# Interface mutations in a minibinder designed against a nitroreductase

The target is a nitroreductase from the Terrabacteria group.

Target sequence: MSRYRRSKVPTAPVMMGFPTVVLTTVGARTGVERTHMLGGFPDGDDAWLIVASKAGAATHPAWFINLAKKPDQIWLEVGNRKLRVVADSLQGKEREQALARIAEVAPRYGEYPKKTDREIPVIRLTPAG

Starting minibinder sequence: MLEIILKREKTKDILDFFVTVKYKGKTVEVILFQIGISEGKEFINYDTLMDELDYEGFDEEEKEELLKEVKEFLDKNLKELNKEEIRLRV

Predicted structure:
């Protein structure tokens, strides 16, 4: 976390071989803020996509549940920017196309759906204000 | 019985670290992202582990003990770069 937050760039730094962001959610059961370093993929000029892949595990990551239960308490750090965001889980063809585009940049994301029967959420994050 | 499994996966120039914790019939799996090992003792984000433990309903004492055990396990084993999987069973 410390190296990420010392970034001077206004865009998501490439860490782990793809653009990375820091997501903050509030625990649905605990009320505690939890942070997660994730792949964060630009979607136009001022939106980002994140993927609830959990490496193809059978269950959604806990942070996805937190987004659903506490939608007003989501923050995103992108390079030297930190902002409150609104989450929109993509559906149907839009989700499929978004995941396909992500897999072109980060091929591992094309492999995760093969490991599980759950539909892997793709979430669009936009500034809340 | 406590079981901690560290699995690494190399994709091109990236090492991913997966940690699975099995305890009291519950299984928690998290992805640790490790970038730039040469500098790096601060790249492990334990909040993702804690979030998964919260979701599974472990109490505060259990979470603190599991966090301690995972940290000790990783301190001992994270630099074993030639192994794809390392297990601890207690």
């Amino acid at each position: 976390m410390s190296r990420y937050r010392r970034s001077k760039v206004p865009t998501a730094p490439v860490m782990m071989g793809f653009p990375t962001v820091v997501l903050t959610t509030v625990g649905a059961r605990t009320g505690v803020e939890r942070t997660h370093m994730l792949g964060g993929f630009p979607d136009g000029d001022d939106a980002w996509l994140i993927v609830a892949s959990k490496a193809g595990a059978a269950t959604h990551p806990a942070w996805f549940i937190n987004l659903a239960k506490k939608p007003d308490q989501i923050w995103l750090e992108v390079g030297n920017r930190k902002l409150r965001v609104v989450a929109d889980s993509l559906q149907g063809k839009e989700r499929e196309q978004a995941l396909a585009r992500i897999a072109e940049v980060a091929p591992r994301y094309g492999e995760y759906p093969k490991k599980t029967d759950r539909e892997i959420p793709v979430i669009r994050l936009t500034p809340a204000g | 019985m406590l079981e901690i499994i560290l699995k690494r996966e190399k994709t091109k120039d990236i090492l991913d670290f997966f940690v699975t914790v099995k305890y009291k019939g519950k299984t928690v799996e998290v992805i640790l992202f490790q970038i730039g090992i040469s500098e790096g003792k601060e790249f492990i984000n334990y909040d993702t582990l804690m979030d998964e433990l919260d979701y599974e309903g472990f109490d505060e004492e259990e979470k603190e003990e599991l966090l301690k055990e995972v940290k000790e396990f990783l301190d001992k084993n994270l630099k074993e770069l030639n192994k794809e999987e390392i297990r601890l069973r207690v």

All structures and binding changes described here are computational predictions, not measurements.

## 1. I14V and E52G

Under I14V and E52G, predicted binding is worse, and the starting design remains the current lead. In the binder's second strand, I14 rests against target G17, whereas valine only grazes target M16. In its first helix, glycine removes the E52 salt bridge to target K54 and hydrogen bond to the target A62 backbone. The pose also shifts. Lost polar contacts and glycine's low helix propensity may both contribute, but the two mutations are not separated.

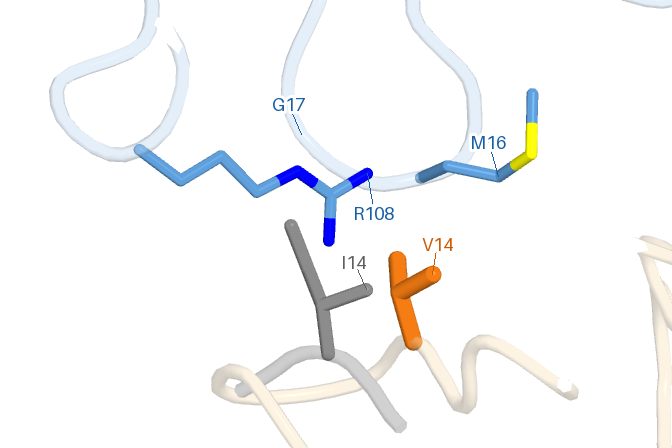
I14V near target M16, G17 and R108, with the old side chain in gray, the new one in orange and target residues in blue. Here and below, any dashes link polar atoms that lie close in one sampled model; the discussion ignores those that don't recur across predictions.

## 2. I31L and F43D

Compared with the current lead, I31L with F43D gives stronger predicted binding, and both mutations carry forward. On the third strand, leucine preserves the packing against target K54 and A55. Loop position 43 gives up contact with target R3 and now brushes target S2. The binder repositions, so that its T11 meets target E111 and Y112 and hydrogen-bonds to target K115. The benefit may come from this new seating, although neither mutation can be credited alone.

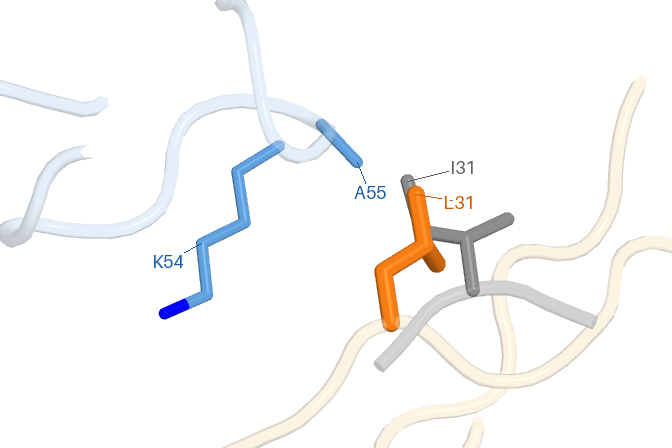
I31L beside target K54 and A55.

## 3. V30D

With V30D applied, binding is predicted to be reduced, so the current lead stands. This third-strand position exchanges a marginal contact with target K54 for packing against target A57. Meanwhile, binder T11 loses its interactions with target E111, Y112 and K115, a distant cost that probably outweighs the local gain.

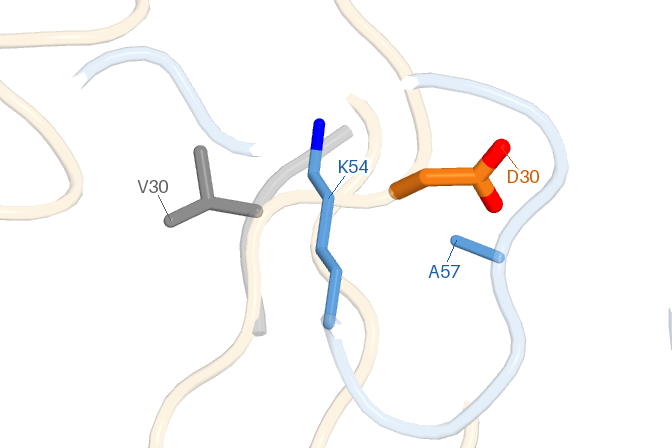
V30D with target K54 and A57, the old binder superimposed on the new pose.

## 4. E42V and D47H

E42V with D47H can be regarded as roughly neutral for predicted binding, and neither is retained. Loop position 42 loses only a faint contact with target M16. In the first helix, H47 lacks aspartate's salt bridge to target R34 but still lies against that residue and keeps the hydrogen bonds to target T35. This suggests that hydrogen bonding matters more here than charge, unless E42V masks a loss.

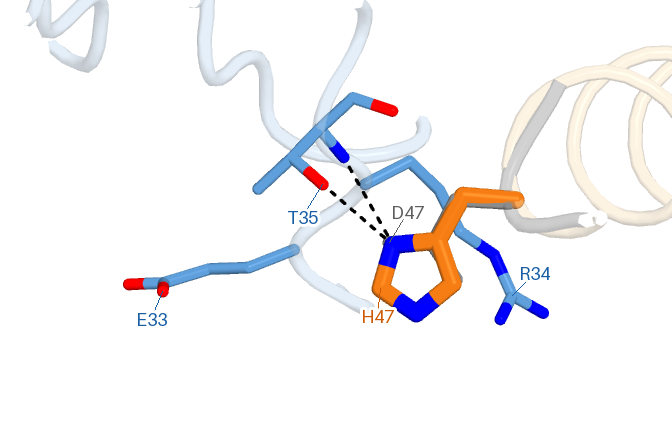
D47H alongside target E33, R34 and T35.

## 5. K10R and D51F

Carrying K10R and D51F, the binder is expected to bind far less readily, and the variant is discarded. Binder K10, on the first strand, only skims target K115. Helical D51, in contrast, nestles among target R34, H36 and A62 and hydrogen-bonds to H36 and N66. A bulky phenyl ring cannot supply those bonds, making D51F the likelier cause, but the variant yields no reliable pose to inspect.

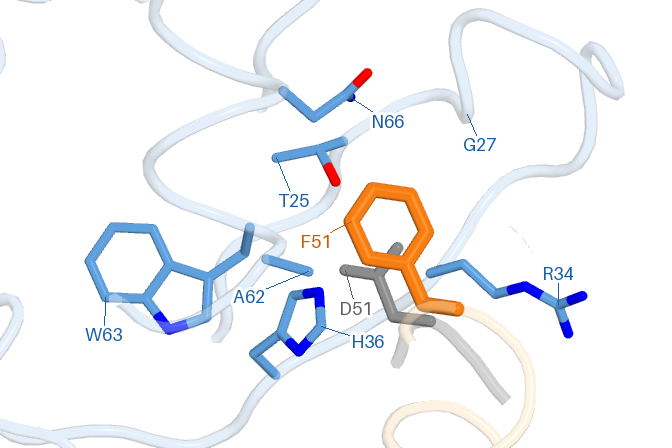
D51F among target residues including R34, H36, A62 and N66.

## 6. D51K

Under D51K, computed binding is far worse, and the current lead is unchanged. Again the binder cannot be placed with confidence, this time after a single mutation. Lysine cannot accept hydrogen bonds as aspartate does, and it would bring positive charge close to target R34. Together with D51F, this suggests that the site by target H36 and N66 prefers a compact, acidic side chain.

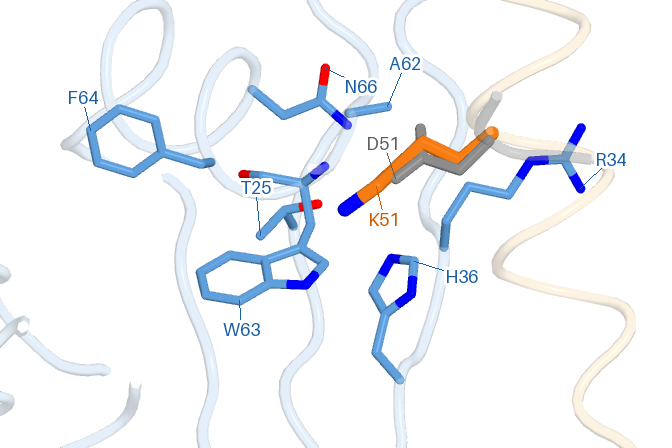
D51K near target R34, H36, A62 and N66, the variant superimposed on the earlier design's pose.

## 7. E42Y

Against the current lead, E42Y is predicted to bind more strongly, and it becomes the new lead. The loop residue trades one glancing contact, with target M16, for another, with target R3, which does little to explain the gain. Nearby, binder N45 acquires a hydrogen bond to target T35, so tyrosine may act indirectly through the shape of the loop.

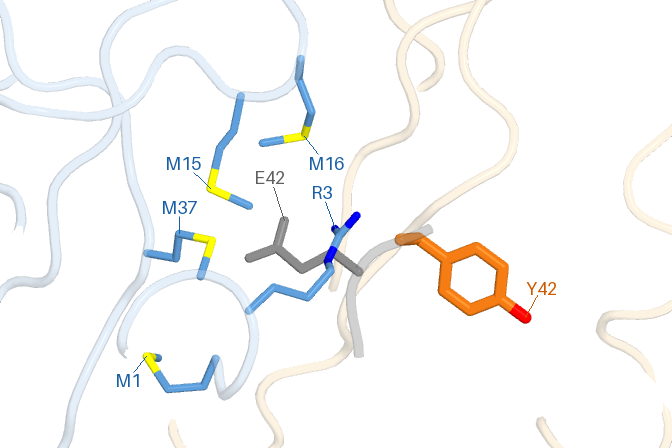
E42Y with target M1, R3, M15, M16 and M37.

## 8. Q34N and M50I

With Q34N and M50I applied, modelled binding is reduced, and both are dropped. Binder loop residue Q34 lightly contacts target M16, F18, R108 and Y112, while the shorter asparagine has no persistent partner. Helical position 50 lies against target R34 with either side chain.

The pose shifts: binder L15, D16 and F18 gain interactions, but binder E9 loses its salt bridge to target K115, and binder T11 leaves target R108 and E111. The exchange appears unfavorable, and either mutation could drive it.

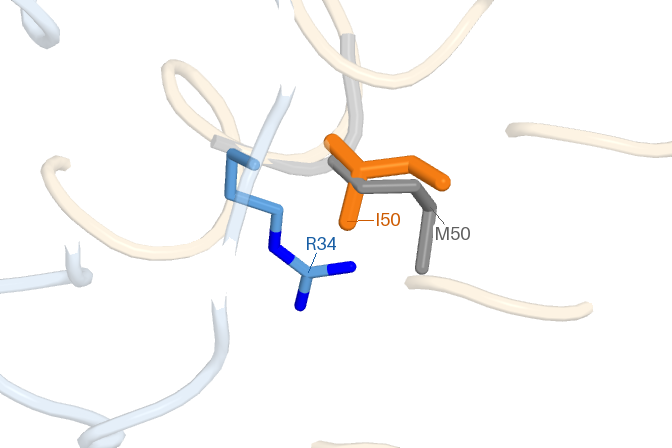
M50I next to target R34.

## 9. F18D, M50R, D54R and G57A

The combination of F18D, M50R, D54R and G57A amounts to a large downgrade in predicted binding and is not kept. In the current lead, strand residue F18 contacts target A55, helical M50 and D54 engage target R34, and loop residue G57 grazes target R29. No dependable pose emerges for the variant. Removing the D54 salt bridge and placing arginines beside target R34 plausibly creates repulsion, although losing the aromatic ring at binder position 18 may also matter.

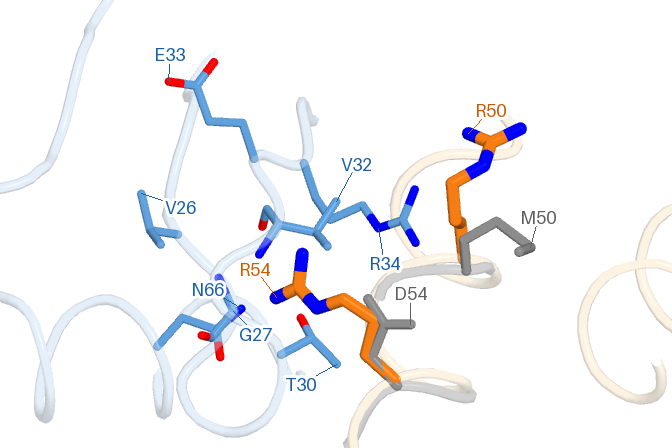
D54R and M50R near target T30, E33 and R34, the variant superimposed on the earlier design's pose.

## 10. K41P and Y42N

Bearing K41P and Y42N, the binder is predicted to engage the target less readily, leaving the current lead in place. Both loop positions lose their slight contact with target R3, and N42 settles against target M16 instead. These small changes do not clearly explain the result. Proline may restrict the loop, or removing tyrosine may undo its earlier benefit.

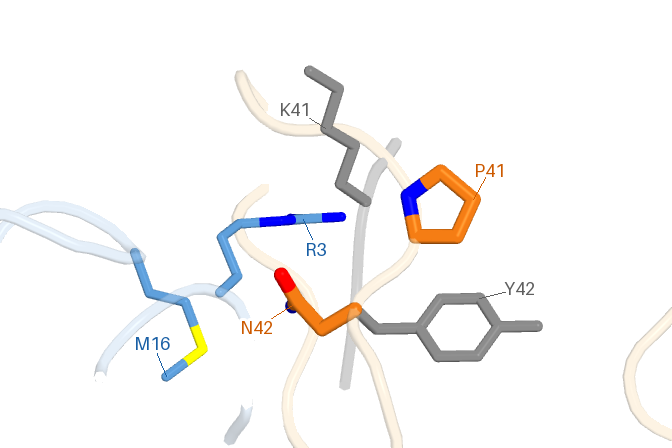
Y42N and K41P with target R3 and M16.

## 11. D54Y and G57R

Under D54Y and G57R, predicted binding is far worse, and neither carries forward. Binder D54 contacts target T30 and pairs with the charge of target R34. Tyrosine instead leans on target R29, while binder R57 finds no stable partner. Binder N45, T48 and M50 also lose packing against target M1, H36 and R34, respectively. New contacts, including a salt bridge from binder D51 to target R34, apparently fail to offset the disruption along the first helix.

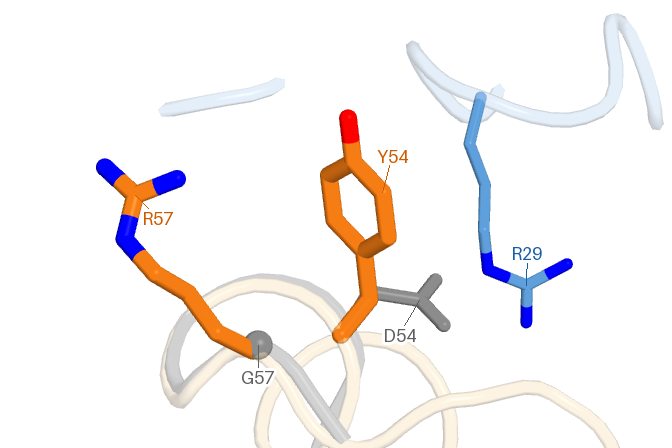
D54Y and G57R beside target R29, the old binder superimposed on the new pose.

## 12. K12E and E52D

Relative to the current lead, K12E with E52D gives much weaker computed binding and is set aside. Charge reversal at loop position 12 replaces a salt bridge to target E111 with a close approach of like charges. Binder D52 keeps its contacts with target A62 but loses the salt bridge to target K54, presumably because it is one methylene shorter. The hydrogen bonds from binder D16 to target Y112 and from binder N45 to the target T35 side chain also disappear. Either mutation could account for much of the decline.

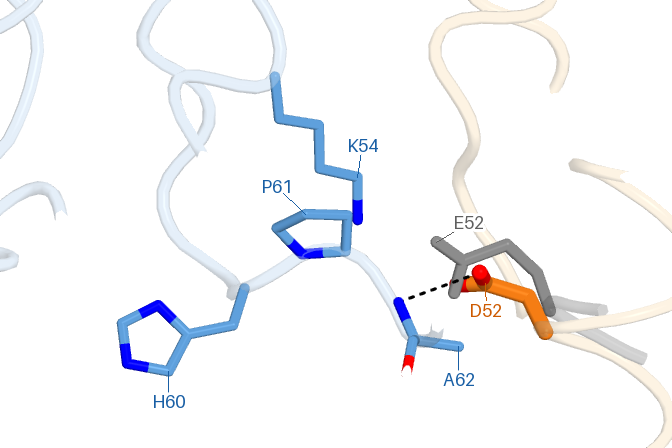
E52D near target K54, H60, P61 and A62.

## 13. Q34E

With Q34E applied, binding is expected to be reduced, so the current lead keeps glutamine. Its light contacts with target M16, F18, R108 and Y112 vanish, and glutamate forms no lasting replacement. In this background, the loop may be paying for a charge that has no partner.

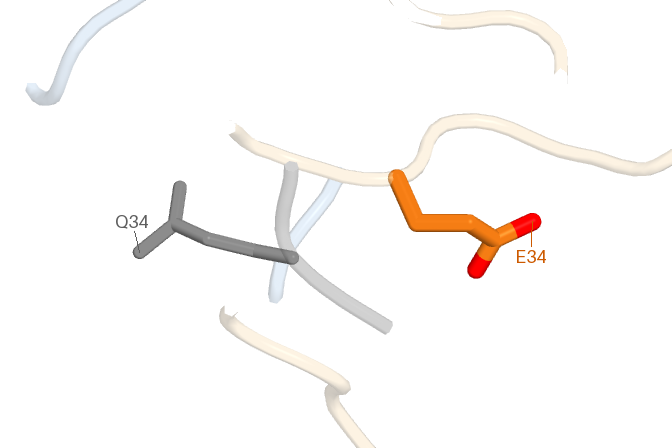
Q34E, the old binder superimposed on the new pose, with no target residue close enough to draw.

## 14. D16E

D16E is best read as a downgrade to predicted binding and is not adopted. On the second strand, aspartate both fits against target A55 and hydrogen-bonds to target Y112. Glutamate preserves the bond but loses the packing. Because the charge is unchanged, the extra length is the likely problem.

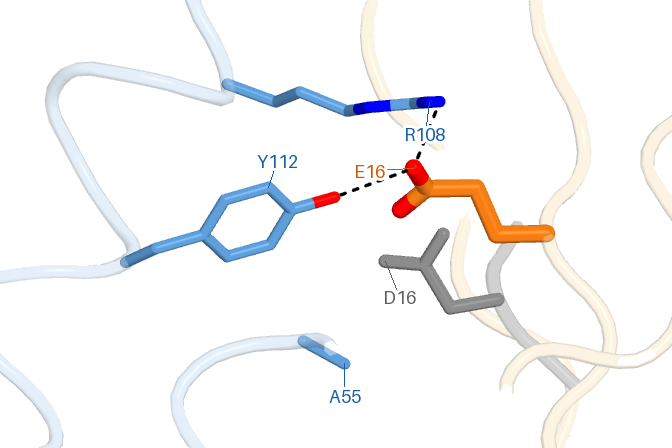
D16E with target A55, R108 and Y112.

## 15. E52V

Carrying E52V, the binder is modelled to bind far less readily, and E52 stays. Valine forms neither the salt bridge to target K54 nor the hydrogen bond to the backbone of target A62, which it scarcely reaches. Binder Y55 also loses its packing against A62. Glycine, aspartate and valine at position 52 all forfeit the salt bridge, suggesting that this site needs both the charge and the reach of glutamate.

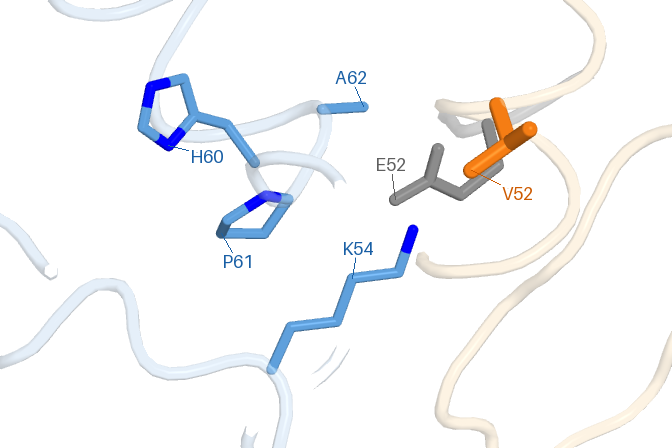
E52V near target K54, H60, P61 and A62.

## 16. K12G, Q34E, Y42E and Y55Q

Under K12G, Q34E, Y42E and Y55Q, predicted binding is better, and all four enter the current lead. Binder E34 now forms a backbone-to-backbone hydrogen bond with target M37 and also hydrogen-bonds to target W63. Its neighbor F33 gains hydrophobic contact with target M16 and F18, and binder D16 gains a salt bridge to target R108.

Other contacts are given up. G12 loses lysine's salt bridge to target E111, and E42 has no steady partner. Helical Q55 still rests on target A62 and I65 but loses the backbone hydrogen bond to target R29. Binder T11 and N45 also shed interactions.

Q34E alone is unfavorable in variant 13, and Y42E reverses the favorable mutation of variant 7, so context evidently matters. The mutations may jointly let the loop around binder F33 seat more closely, but their contributions are not isolated.

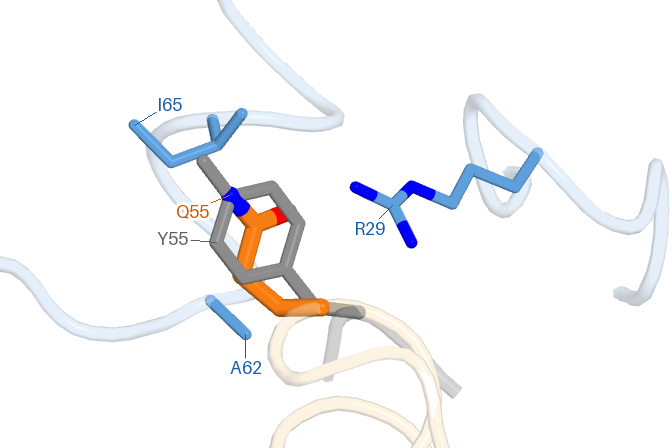
Y55Q beside target R29, A62 and I65.

## 17. D47I

Compared with the current lead, D47I shows much weaker predicted binding and is rejected. Isoleucine still lies against target R34 and T35, but loses the salt bridge to the former and the hydrogen bond to the latter's backbone. Although binder I44 gains contacts, binder E34 loses its bonds to target M37 and W63, and binder F33 leaves target L38. Since histidine is tolerated in an earlier background without the salt bridge, hydrogen bonding to target T35 seems the more important role of position 47.

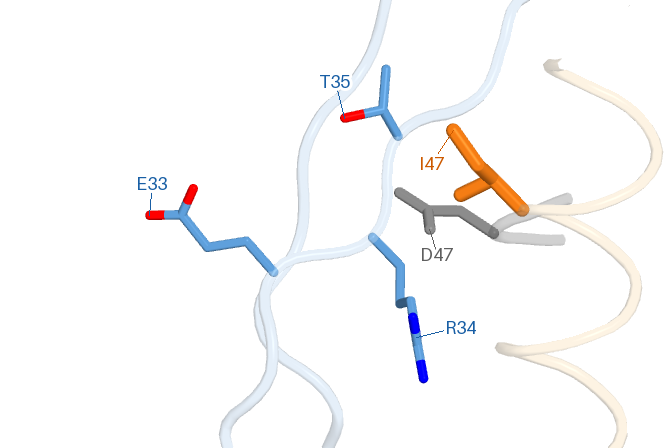
D47I alongside target E33, R34 and T35.

## 18. E34V

With E34V applied, computed binding is reduced, and glutamate is retained. The hydrogen bonds to target M37 and W63 give way to a faint contact with target M16. Binder T11 and I35 gain packing, but binder D16 loses its salt bridge to target R108, and binder F18 and F33 separate from target K54 and T20, respectively. The loss of a backbone bond suggests that the β-branched valine changes the loop's conformation as well as its chemistry.

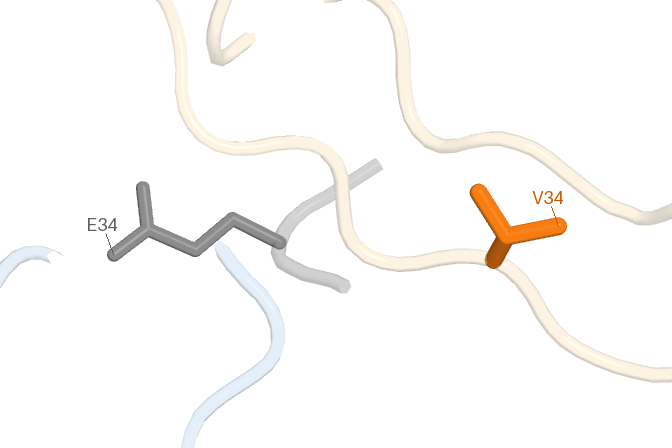
E34V, the old binder superimposed on the new pose, with no target residue near enough to show.

## Final design and target preferences

The best design is variant 16, which is predicted to bind far better than the start and has a confidently modelled interface. Its net mutations are K12G, I31L, Q34E, F43D and Y55Q, with position 42 back at glutamate.

Final sequence: MLEIILKREKTGDILDFFVTVKYKGKTVEVLLFEIGISEGKEDINYDTLMDELDQEGFDEEEKEELLKEVKEFLDKNLKELNKEEIRLRV

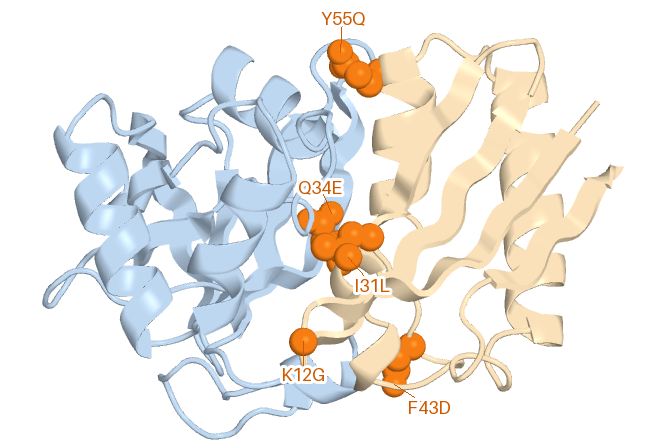
The whole final complex, with the target in pale blue, the binder in pale orange and side chains that differ from the start as orange spheres.

The predictions favor an acidic face on the binder's first helix. Position 51 suits a compact aspartate that bonds to target H36 and N66, position 52 a glutamate long enough to reach target K54, and position 47 a polar side chain that bonds to target T35. Binder M50 and D54 add contacts with target R34, although they are changed only alongside other mutations.

Beyond the helix, the predictions favor aspartate over glutamate at binder position 16, between target A55, R108 and Y112. Hydrophobic binder residues supply packing, with F18 and L31 against target K54 and A55, and F33 against target M16, F18, T20, M37 and L38. Glutamate at position 34 is favored only in the background where it reaches target M37 and W63.

The predictions argue against positive charge near target R34, hydrophobic replacements at binder positions 47, 51 and 52, and probably negative charge beside target E111. They also caution against treating aspartate and glutamate as interchangeable, because this surface appears to select for side-chain length as well as charge.